Reading a nanobody interface, one replacement at a time

The target is a cyclic nucleotide-binding domain-containing protein from Burkholderiales, and the sequence used here may be just one domain of it. The site is a mostly helical surface where hydrophobic side chains lie among charged ones, especially arginines.

Target sequence: MTAESPSRTIETRRHQMFPTLGVADIERVRRFGTPRHYGRGDCLFRAGEPGPGMFLVLKGTVAITQRDGLGRVVPIERQGPGQFLAEIAQLSGRPALVDGHADEDVEALLVPPEQLRALIIAEADLGERLVRAMILRRVALIESGGSGPVLIGPPQSAPLLRLQNFLQRNGHPYHVVDAT

The binder is a nanobody of 125 residues, which meets the site through its three CDR loops.

Starting sequence: EVQLQASGGGFVQPGGSLRLSCAASGYLSDILLVGWFRQAPGKEREFVSAIFVLIPSMTYYADSVKGRFTISRDNSKNTVYLQMNSLRAEDTATYYCAPLDYYDPDSGRYEVLYWGQGTQVTVSS

Co-folded model of the target and the binder:
Amino acid sequence: MTAESPSRTIETRRHQMFPTLGVADIERVRRFGTPRHYGRGDCLFRAGEPGPGMFLVLKGTVAITQRDGLGRVVPIERQGPGQFLAEIAQLSGRPALVDGHADEDVEALLVPPEQLRALIIAEADLGERLVRAMILRRVALIESGGSGPVLIGPPQSAPLLRLQNFLQRNGHPYHVVDAT
Amino acid sequence: EVQLQASGGGFVQPGGSLRLSCAASGYLSDILLVGWFRQAPGKEREFVSAIFVLIPSMTYYADSVKGRFTISRDNSKNTVYLQMNSLRAEDTATYYCAPLDYYDPDSGRYEVLYWGQGTQVTVSS
């Protein structure tokens, strides 16, 4: 087991999960994508529908949300210029796990699944970084949105603390519900 | 839907080598991640190794097999291989290959999309 603190581990994983691409990397993606424009409130993708591929934001901000077990809309993340919207299932066009909406006027590149696979093969160093980010995103979404553990019990009880320590060491998101 | 079939198992002496094959019924490139797993009698099925098909340098190994096992792919034969060297008695198990939904090397978490039949590996004197 690594000796690193849970806080540093989470921050390192988040940086890998949500990288911002520089101008050179954006130009490498451009050859595989098609420009798209969205106005405030427009939907880029919707949970449960076949994913359109990867979006790379060029201007503006896209809000990422997920529905919880009660059907409520939960904010997950916001992505701006140089950031991309995808998790690993987008390579095969499997259903999206989240909704994406434009917070403002958005310019983006849409890289469909076949072109995304071609990009990953053609640009191996960038491709590895994208794939790792997409894997980490899917793990996080599955664990937090529809399948992540909800720990119910007295918040300082020894069994609950042991579960929290295990989850933190392994980078698992969780929620604690105080049942007292 | 692409099917994965494990083969190549057999009997081998400790210290020996064996190569397992995972043949796909369709294009391997339609499967993003292929994993090898094993199950000894009375034990839970455990992760052995995984490869990201599109970038075959992206490989992952369980600590118990690192340095002894090598996963690879051959797109021309539509097949993923597991080269097992320096085999030990504890490597005796039924080995399975399966497509993965994801694999997180930091936490060791994964999800298998579906299972196929396995191939028996027996390491004994």
């Amino acid at each position: 087991m690594t000796a690193e603190s849970p806080s540093r581990t989470i921050e390192t994983r988040r940086h890998q999960m949500f990288p911002t691409l520089g101008v050179a990397d954006i130009e490498r993606v451009r050859r595989f994508g098609t420009p798209r424009h969205y106005g405030r409130g427009d939907c880029l993708f919707r949970a449960g529908e076949p994913g359109p591929g990867m979006f790379l934001v060029l201007k503006g901000t896209v809000a990422i949300t997920q529905r919880d077990g009660l059907g409520r809309v939960v904010p997950i993340e916001r992505q701006g210029p140089g950031q991309f919207l995808a998790e690993i299932a987008q390579l095969s066009g499997r259903p999206a796990l989240v909704d994406g909406h434009a917070d403002e006027d958005v310019e983006a590149l849409l890289v469909p699944p076949e072109q995304l696979r071609a990009l990953i093969i053609a640009e191996a160093d960038l491709g590895e970084r994208l794939v790792r980010a997409m894997i980490l995103r899917r793990v996080a979404l599955i664990e937090s949105g529809g399948s992540g553990p909800v720990l119910i019990g007295p918040p300082q009880s020894a069994p609950l603390l042991r579960l929290q320590n295990f989850l933190q060491r392994n980078g698992h998101p969780y929620h604690v519900v105080d049942a007292t | 839907e692409v099917q994965l079939q494990a083969s190549g198992g057999g009997f081998v002496q400790p210290g020996g080598s064996l190569r397992l094959s995972c043949a796909a019924s369709g294009y391997l490139s339609d499967i993003l991640l292929v994993g090898w797993f094993r199950q000894a009698p009375g034990k839970e099925r455990e992760f052995v190794s995984a490869i990201f098909v599109l970038i075959p340098s992206m490989t992952y190994y369980a600590d118990s097999v690192k340095g002894r096992f090598t996963i690879s792919r051959d797109n021309s034969k539509n097949t993923v291989y597991l080269q097992m060297n320096s085999l030990r008695a504890e490597d005796t198990a039924t080995y399975y290959c399966a497509p993965l939904d994801y694999y997180d090397p930091d936490s060791g978490r994964y999800e298998v999309l579906y299972w196929g039949q396995g191939t028996q590996v027996t390491v004994s004197s």

Residues are numbered sequentially along each chain, without an antibody numbering scheme. All structures and binding changes here come from computation, and none is a laboratory measurement. Each variant is compared with the baseline, meaning the best design so far.

We begin in CDR2, where binder Ile55 rests against the target's Ile120, Gly127 and Glu128. Does I55V bring a gain, a loss or no change?

Prediction: No change, and the baseline stays. Valine, one carbon shorter, keeps only the contact with Glu128. The contacts it gives up apparently contribute little in this pose.

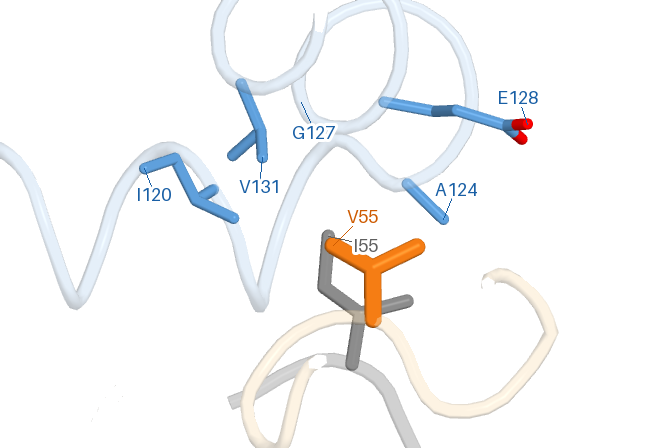
I55V near target Ile120, Gly127 and Glu128, with the old side chain gray, the new one orange and target residues blue. Throughout, dashed lines are the polar contacts of just the one model drawn; only those that persist from model to model count as bonds in the text.

In CDR3, binder Asp104 forms a salt bridge with target Arg13 and touches target Val139. Is D104E expected to increase affinity?

Prediction: Yes, an increase is expected, and D104E enters the baseline. Glutamate pairs with target Arg132 and lies along Ile135, Leu136 and Val139, while binder Ile55 loses touch with target Gly127. The extra methylene probably lets the side chain cover hydrophobic surface and still deliver its charge to an arginine.

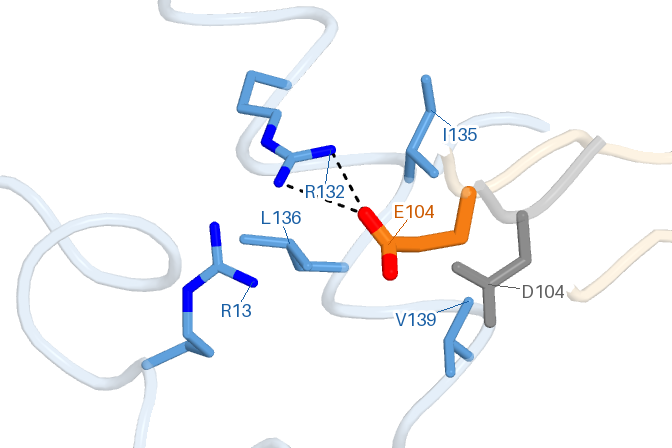
D104E among target Arg13, Arg132, Ile135, Leu136 and Val139.

Binder Glu104 now combines that salt bridge with a row of hydrophobic contacts. Does E104V improve the fit to the target?

Prediction: No, binding worsens, so glutamate stays. Valine reaches only target Val139. Being hydrophobic seems insufficient when a side chain lacks both the length to cover this patch and the charge to pair with an arginine.

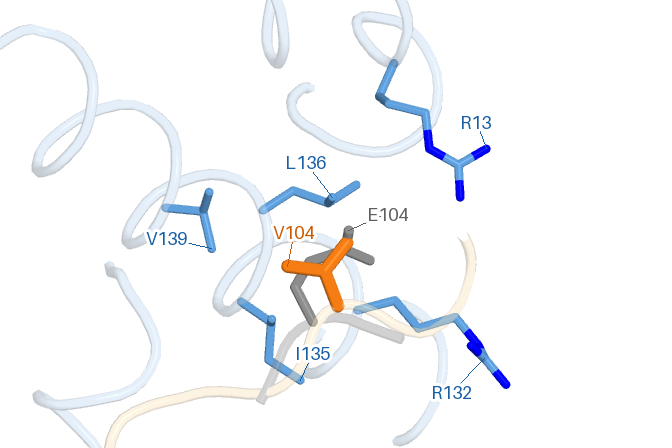
E104V with target Arg132, Ile135, Leu136 and Val139.

Back in CDR2, binder Met58 lies against target Glu128 and Val131. Is the M58L variant a stronger binder in the model?

Prediction: Yes, stronger, and M58L is carried forward. Leucine keeps the Val131 contact and the pose shifts. Binder Phe52 trades target Val131 for Leu91, binder Ile55 gains target Leu91 and Arg117, and binder Asp101 loses some packing against target Arg138. The compact, branched side chain may help by letting the whole loop settle differently.

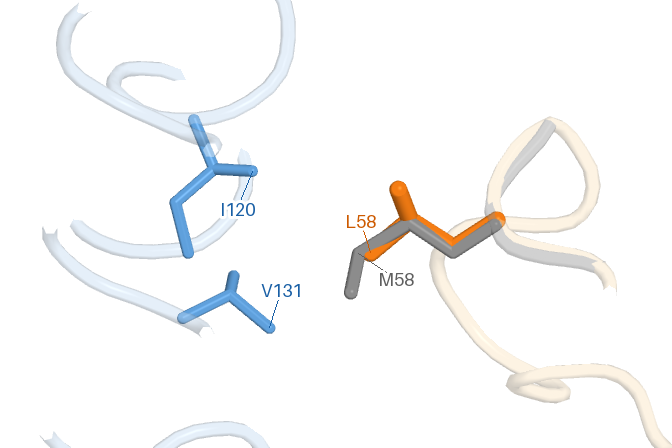
M58L beside target Ile120 and Val131, with the old binder laid onto the new pose.

Binder Leu58 has target Val131 as its partner. If the baseline acquires L58N, which way does binding move?

Prediction: Downward, most likely, and by a lot, so leucine is retained. Asparagine makes no lasting contact and the pose moves, with binder Ile55 leaving target Leu91 and Arg117. Asparagine is close to leucine in size, which suggests that the nonpolar character matters here.

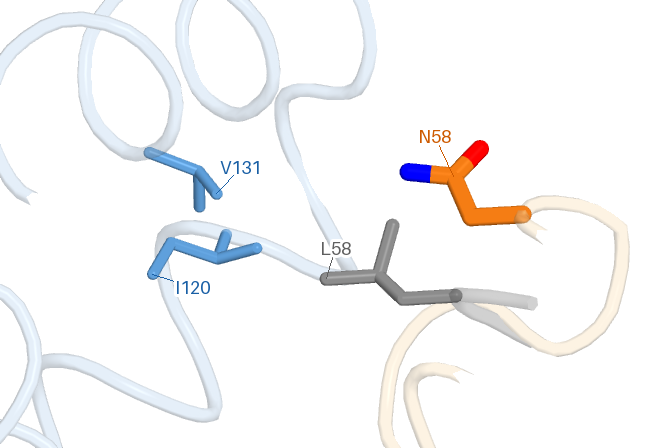
L58N shown with target Ile120 and Val131.

Binder Tyr103, in CDR3, only grazes target Ile135. Does Y103H weaken or strengthen the modelled grip?

Prediction: It weakens it greatly, and the baseline stands. The model can no longer place the binder with confidence. So light a contact does not explain the loss; perhaps the tyrosine supports the shape of its own loop.

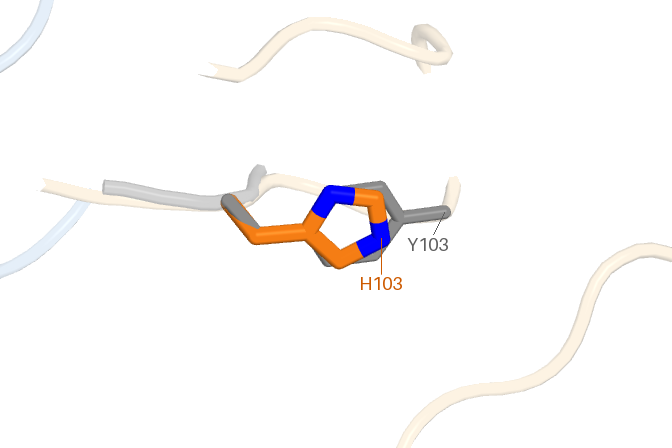
Y103H laid onto the earlier design's pose, with no target residue near enough to draw.

In the current pose, binder Leu32 of CDR1 sits against target Ala89. Gain, loss or no change from L32T?

Prediction: A large loss, so Leu32 stays. Threonine merely brushes target Ser92 and Arg94. Binder Asp101 also loses its backbone hydrogen bond to target Arg138, and binder Asp106 its salt bridge to target Arg13. The shorter, more polar residue probably fills the space poorly, with effects that spread to CDR3.

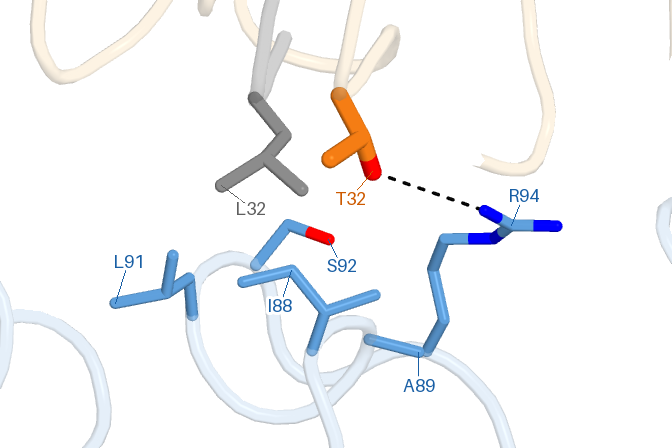
L32T with target Ile88, Ala89, Leu91, Ser92 and Arg94.

Binder Tyr102 lies across target Val139 and Ile142. Should we expect Y102W to raise affinity?

Prediction: No, a decrease is expected, and tyrosine is kept. Tryptophan touches target Arg138 and Val139 but lets go of Ile142. Its larger ring system seems to fit this stretch of helix less well.

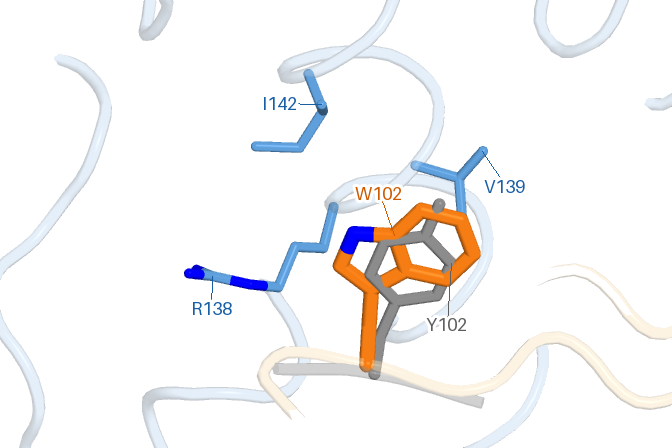
Y102W against target Arg138, Val139 and Ile142.

Further along CDR3, binder Leu113 makes only faint contact with target Arg94. Does L113I make the surfaces more complementary?

Prediction: No, binding worsens sharply, and the baseline is unchanged. Isoleucine skims target Arg169 in a shifted pose, where binder Phe52 leaves target Ile88 and Leu91, and binder Ile55 also leaves Leu91. The residue's own contacts explain little. Branching nearer the backbone may alter how the loop sits.

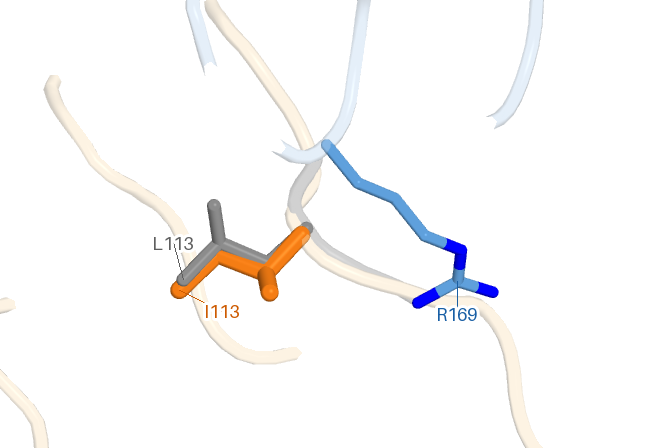
L113I near target Arg169, with the old binder laid onto the new pose.

We return to binder Leu32 and its contact with target Ala89. Is the L32Y variant predicted to bind more strongly?

Prediction: No, it is much weaker, so leucine remains. Tyrosine reaches target Ile88 and Leu91 and hydrogen-bonds to Arg94, yet binder Asp101 again loses its backbone bond to target Arg138. Since threonine also disrupts that bond, leucine's size and shape may be what keeps CDR3 seated.

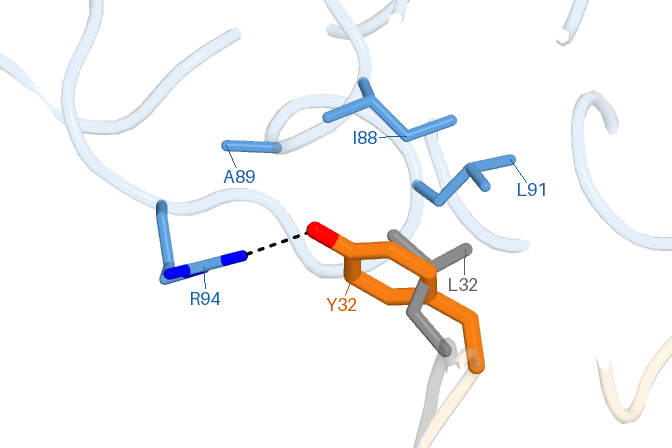
L32Y with target Ile88, Ala89, Leu91 and Arg94, the old binder laid onto the new pose.

Binder Glu104, now paired with target Arg13, still covers Ile135, Leu136 and Val139. Suppose the baseline takes E104Y: where does binding go?

Prediction: Steeply downward, most likely, and Glu104 stays. No reliable placement of the binder emerges. Tyrosine, like valine, removes the negative charge, and its rigid ring may also be too bulky for this spot.

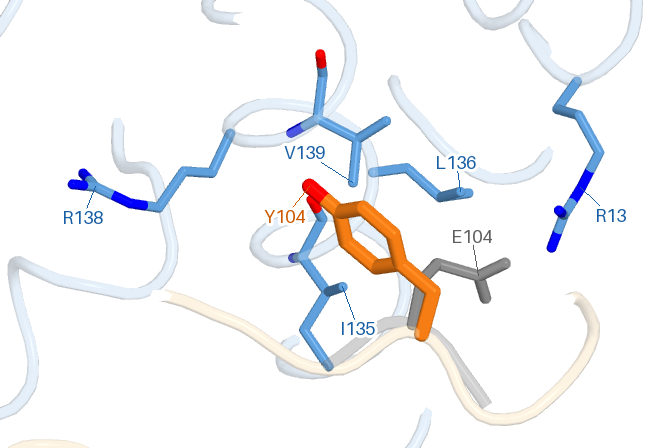
E104Y laid onto the earlier design's pose, among target Arg13, Ile135, Leu136, Arg138 and Val139.

Binder Ile55 now nestles among target Leu91, Arg117, Ile120 and Ile121. Would I55R loosen or tighten the modelled hold?

Prediction: It loosens it considerably, so isoleucine is kept. Arginine touches target Ile120 and Ala124, the pose shifts, and binder Phe52 loses target Leu91. Valine, tolerated in the earlier pose, is still nonpolar. A long, positive side chain probably suits neither this hydrophobic patch nor the neighboring target Arg117.

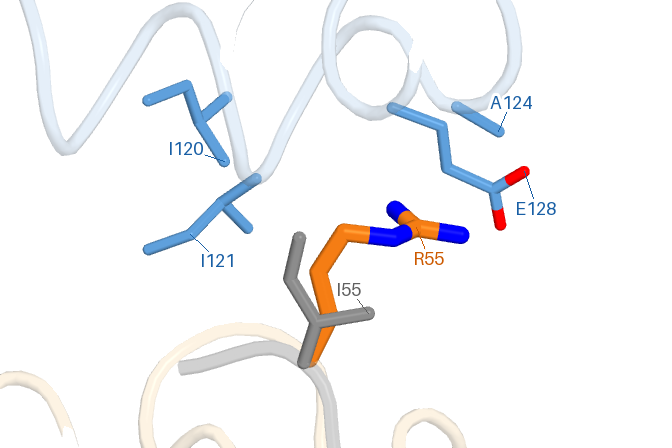
I55R with target Ile120, Ile121, Ala124 and Glu128, the old binder laid onto the new pose.

Binder Glu111, in CDR3, has no consistent contact with the target. Is the result of E111R a gain, a loss or no change?

Prediction: A gain, and E111R joins the baseline. Arginine lies against target Ile142, and binder Arg109 picks up target Pro6. The long side chain plausibly supplies extra packing. Reversing the charge near target Glu143 may help too, although Arg111 forms no salt bridge here.

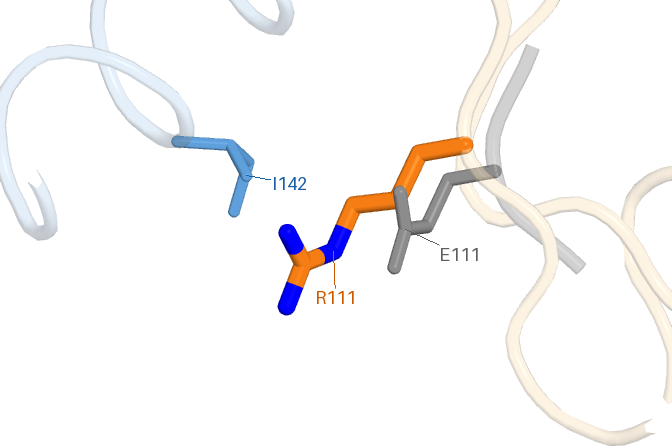
E111R beside target Ile142.

Binder Tyr102 now touches target Val139, Ile142 and Glu143, and hydrogen-bonds to that glutamate. Is higher affinity expected from Y102G?

Prediction: No, a large decrease is expected, and the baseline holds. The model finds no convincing arrangement for the complex. Glycine removes the ring and hydroxyl and makes the backbone more flexible. Together with the tryptophan result, this suggests that tyrosine's particular fit matters.

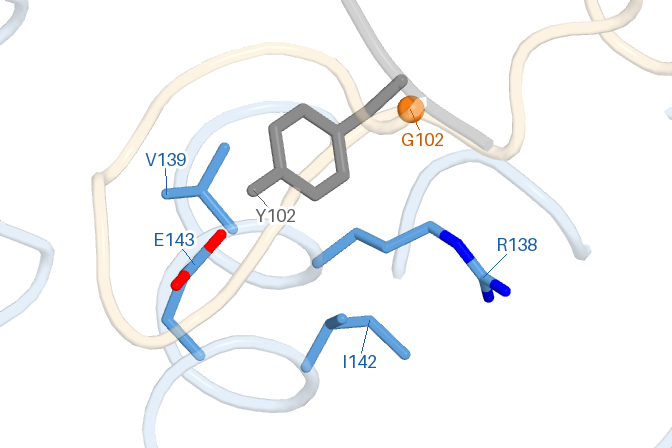
Y102G laid onto the earlier design's pose, with target Arg138, Val139, Ile142 and Glu143.

In CDR1, binder Asp30 just reaches target Arg94. Does D30F give a better match to the target?

Prediction: No, binding worsens, so aspartate stays. Phenylalanine makes similarly slight contact, while binder Leu32 loses target Ala89 and binder Arg109 loses target Pro6. The ring gains no real packing, and giving up a negative charge near an arginine may carry a cost.

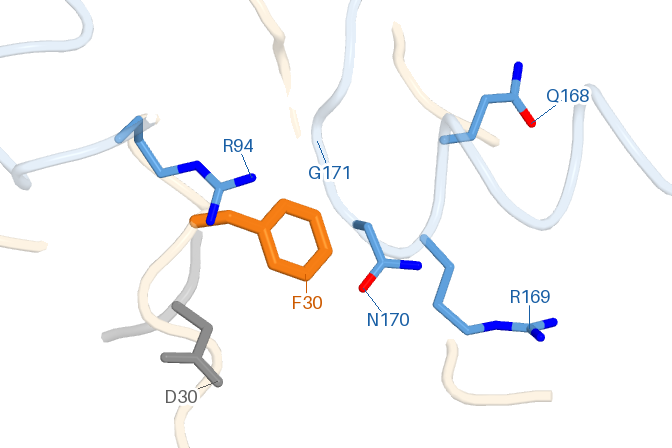
D30F near target Arg94 and Gln168 to Gly171, with the old binder laid onto the new pose.

Binder Asp101 holds target Arg138 through a salt bridge and a backbone hydrogen bond. Does the D101Y variant bind more strongly in the model?

Prediction: No, it binds about as well, and it is not adopted. Tyrosine keeps the backbone bond and meets target Gly171 and His172. As the pose shifts, binder Arg111 pairs with target Glu143 and binder Leu32 reaches target Arg138, while binder Phe52 loses target Leu91. The new contacts may offset the missing salt bridge.

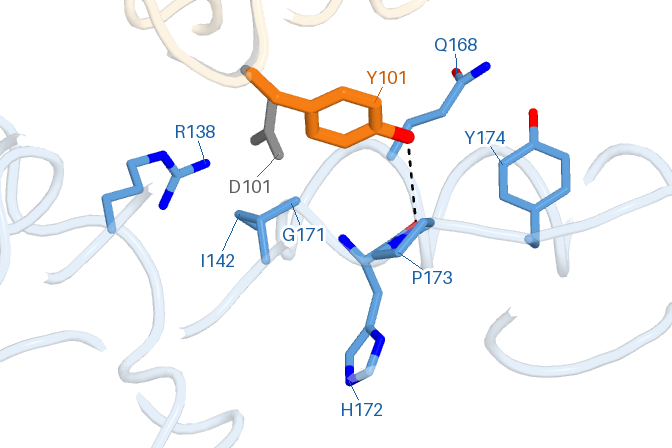
D101Y with target Arg138, Gly171 and His172, the old binder laid onto the new pose.

Binder Arg109 forms a salt bridge with target Glu143, touches target Ser5 and Pro6, and hydrogen-bonds to the backbone of target Glu4. With R109K in the baseline, which way would binding move?

Prediction: Probably nowhere, so Arg109 stays. Lysine keeps the salt bridge and lies against Glu143, but gives up the contacts near the target's N-terminus. The charge pair appears to matter more than they do.

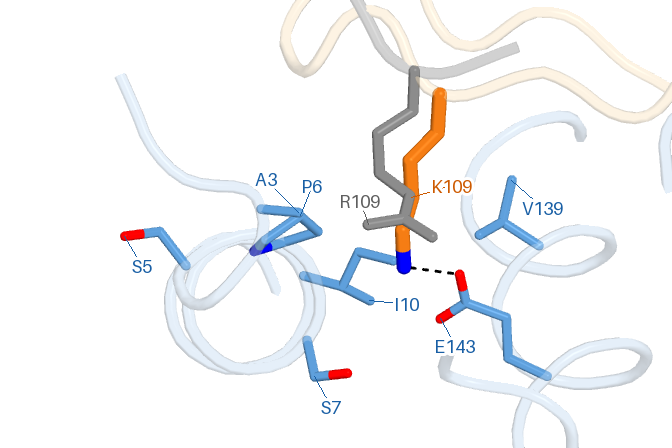
R109K with target Ser5, Pro6, Val139 and Glu143.

Binder Tyr103 still has only a glancing contact with target Ile135. Does Y103V weaken or strengthen the computed grip?

Prediction: It weakens it severely, and tyrosine is retained. Valine also grazes Ile135, but the pose changes: binder Leu32 leaves target Ala89, and binder Ile55 leaves target Leu91 and Arg117. As with histidine, direct contact cannot account for the loss, which again points to a structural role for the tyrosine.

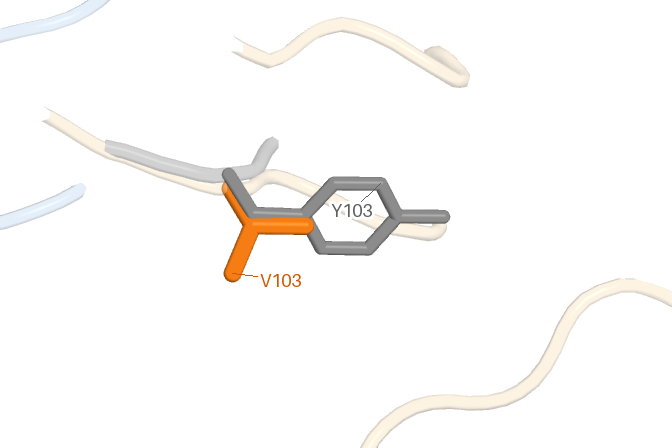
Y103V with the old binder laid onto the new pose and no target residue near enough to draw.

The best design overall is M58L/D104E/E111R. It is predicted to bind far better than the starting nanobody, and its interface is modelled with confidence.

Final sequence: EVQLQASGGGFVQPGGSLRLSCAASGYLSDILLVGWFRQAPGKEREFVSAIFVLIPSLTYYADSVKGRFTISRDNSKNTVYLQMNSLRAEDTATYYCAPLDYYEPDSGRYRVLYWGQGTQVTVSS

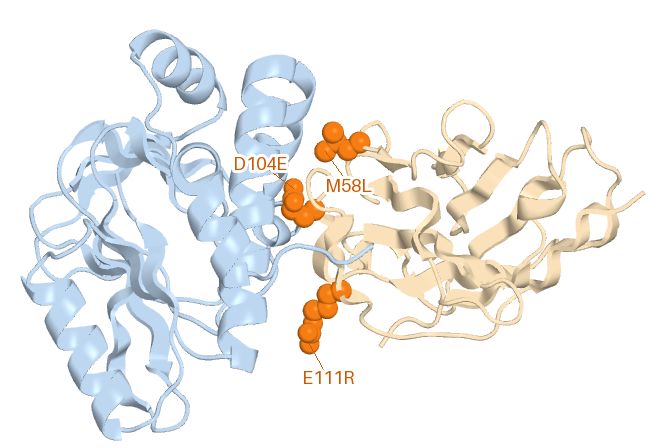
The whole final complex, with the target pale blue, the binder pale orange and the side chains that differ from the start as orange spheres.

For this target, the predictions favor nonpolar side chains in CDR1 and CDR2. Binder Leu32 meets target Ala89, binder Leu58 meets target Val131, and binder Phe52, Leu54 and Ile55 cover the patch around target Ile88, Leu91, Arg117, Ile120 and Ile121.

In CDR3 they favor charge combined with packing. Binder position 104 does best with glutamate, which spans target Ile135, Leu136 and Val139 and reaches an arginine, while binder Asp106 pairs with target Arg13 and Arg132. Binder Tyr102 and Arg111 cover target Ile142, and either arginine or lysine at binder position 109 pairs with target Glu143. Binder position 101 accepts aspartate or tyrosine, both keeping the backbone bond to target Arg138.

The predictions argue against asparagine at binder position 58, arginine at 55, phenylalanine at 30, uncharged residues at 104, and markedly smaller or larger side chains at 32 and 102. They also favor keeping binder Tyr103 and Leu113, which hardly touch the target, yet whose replacements all bring large computed losses.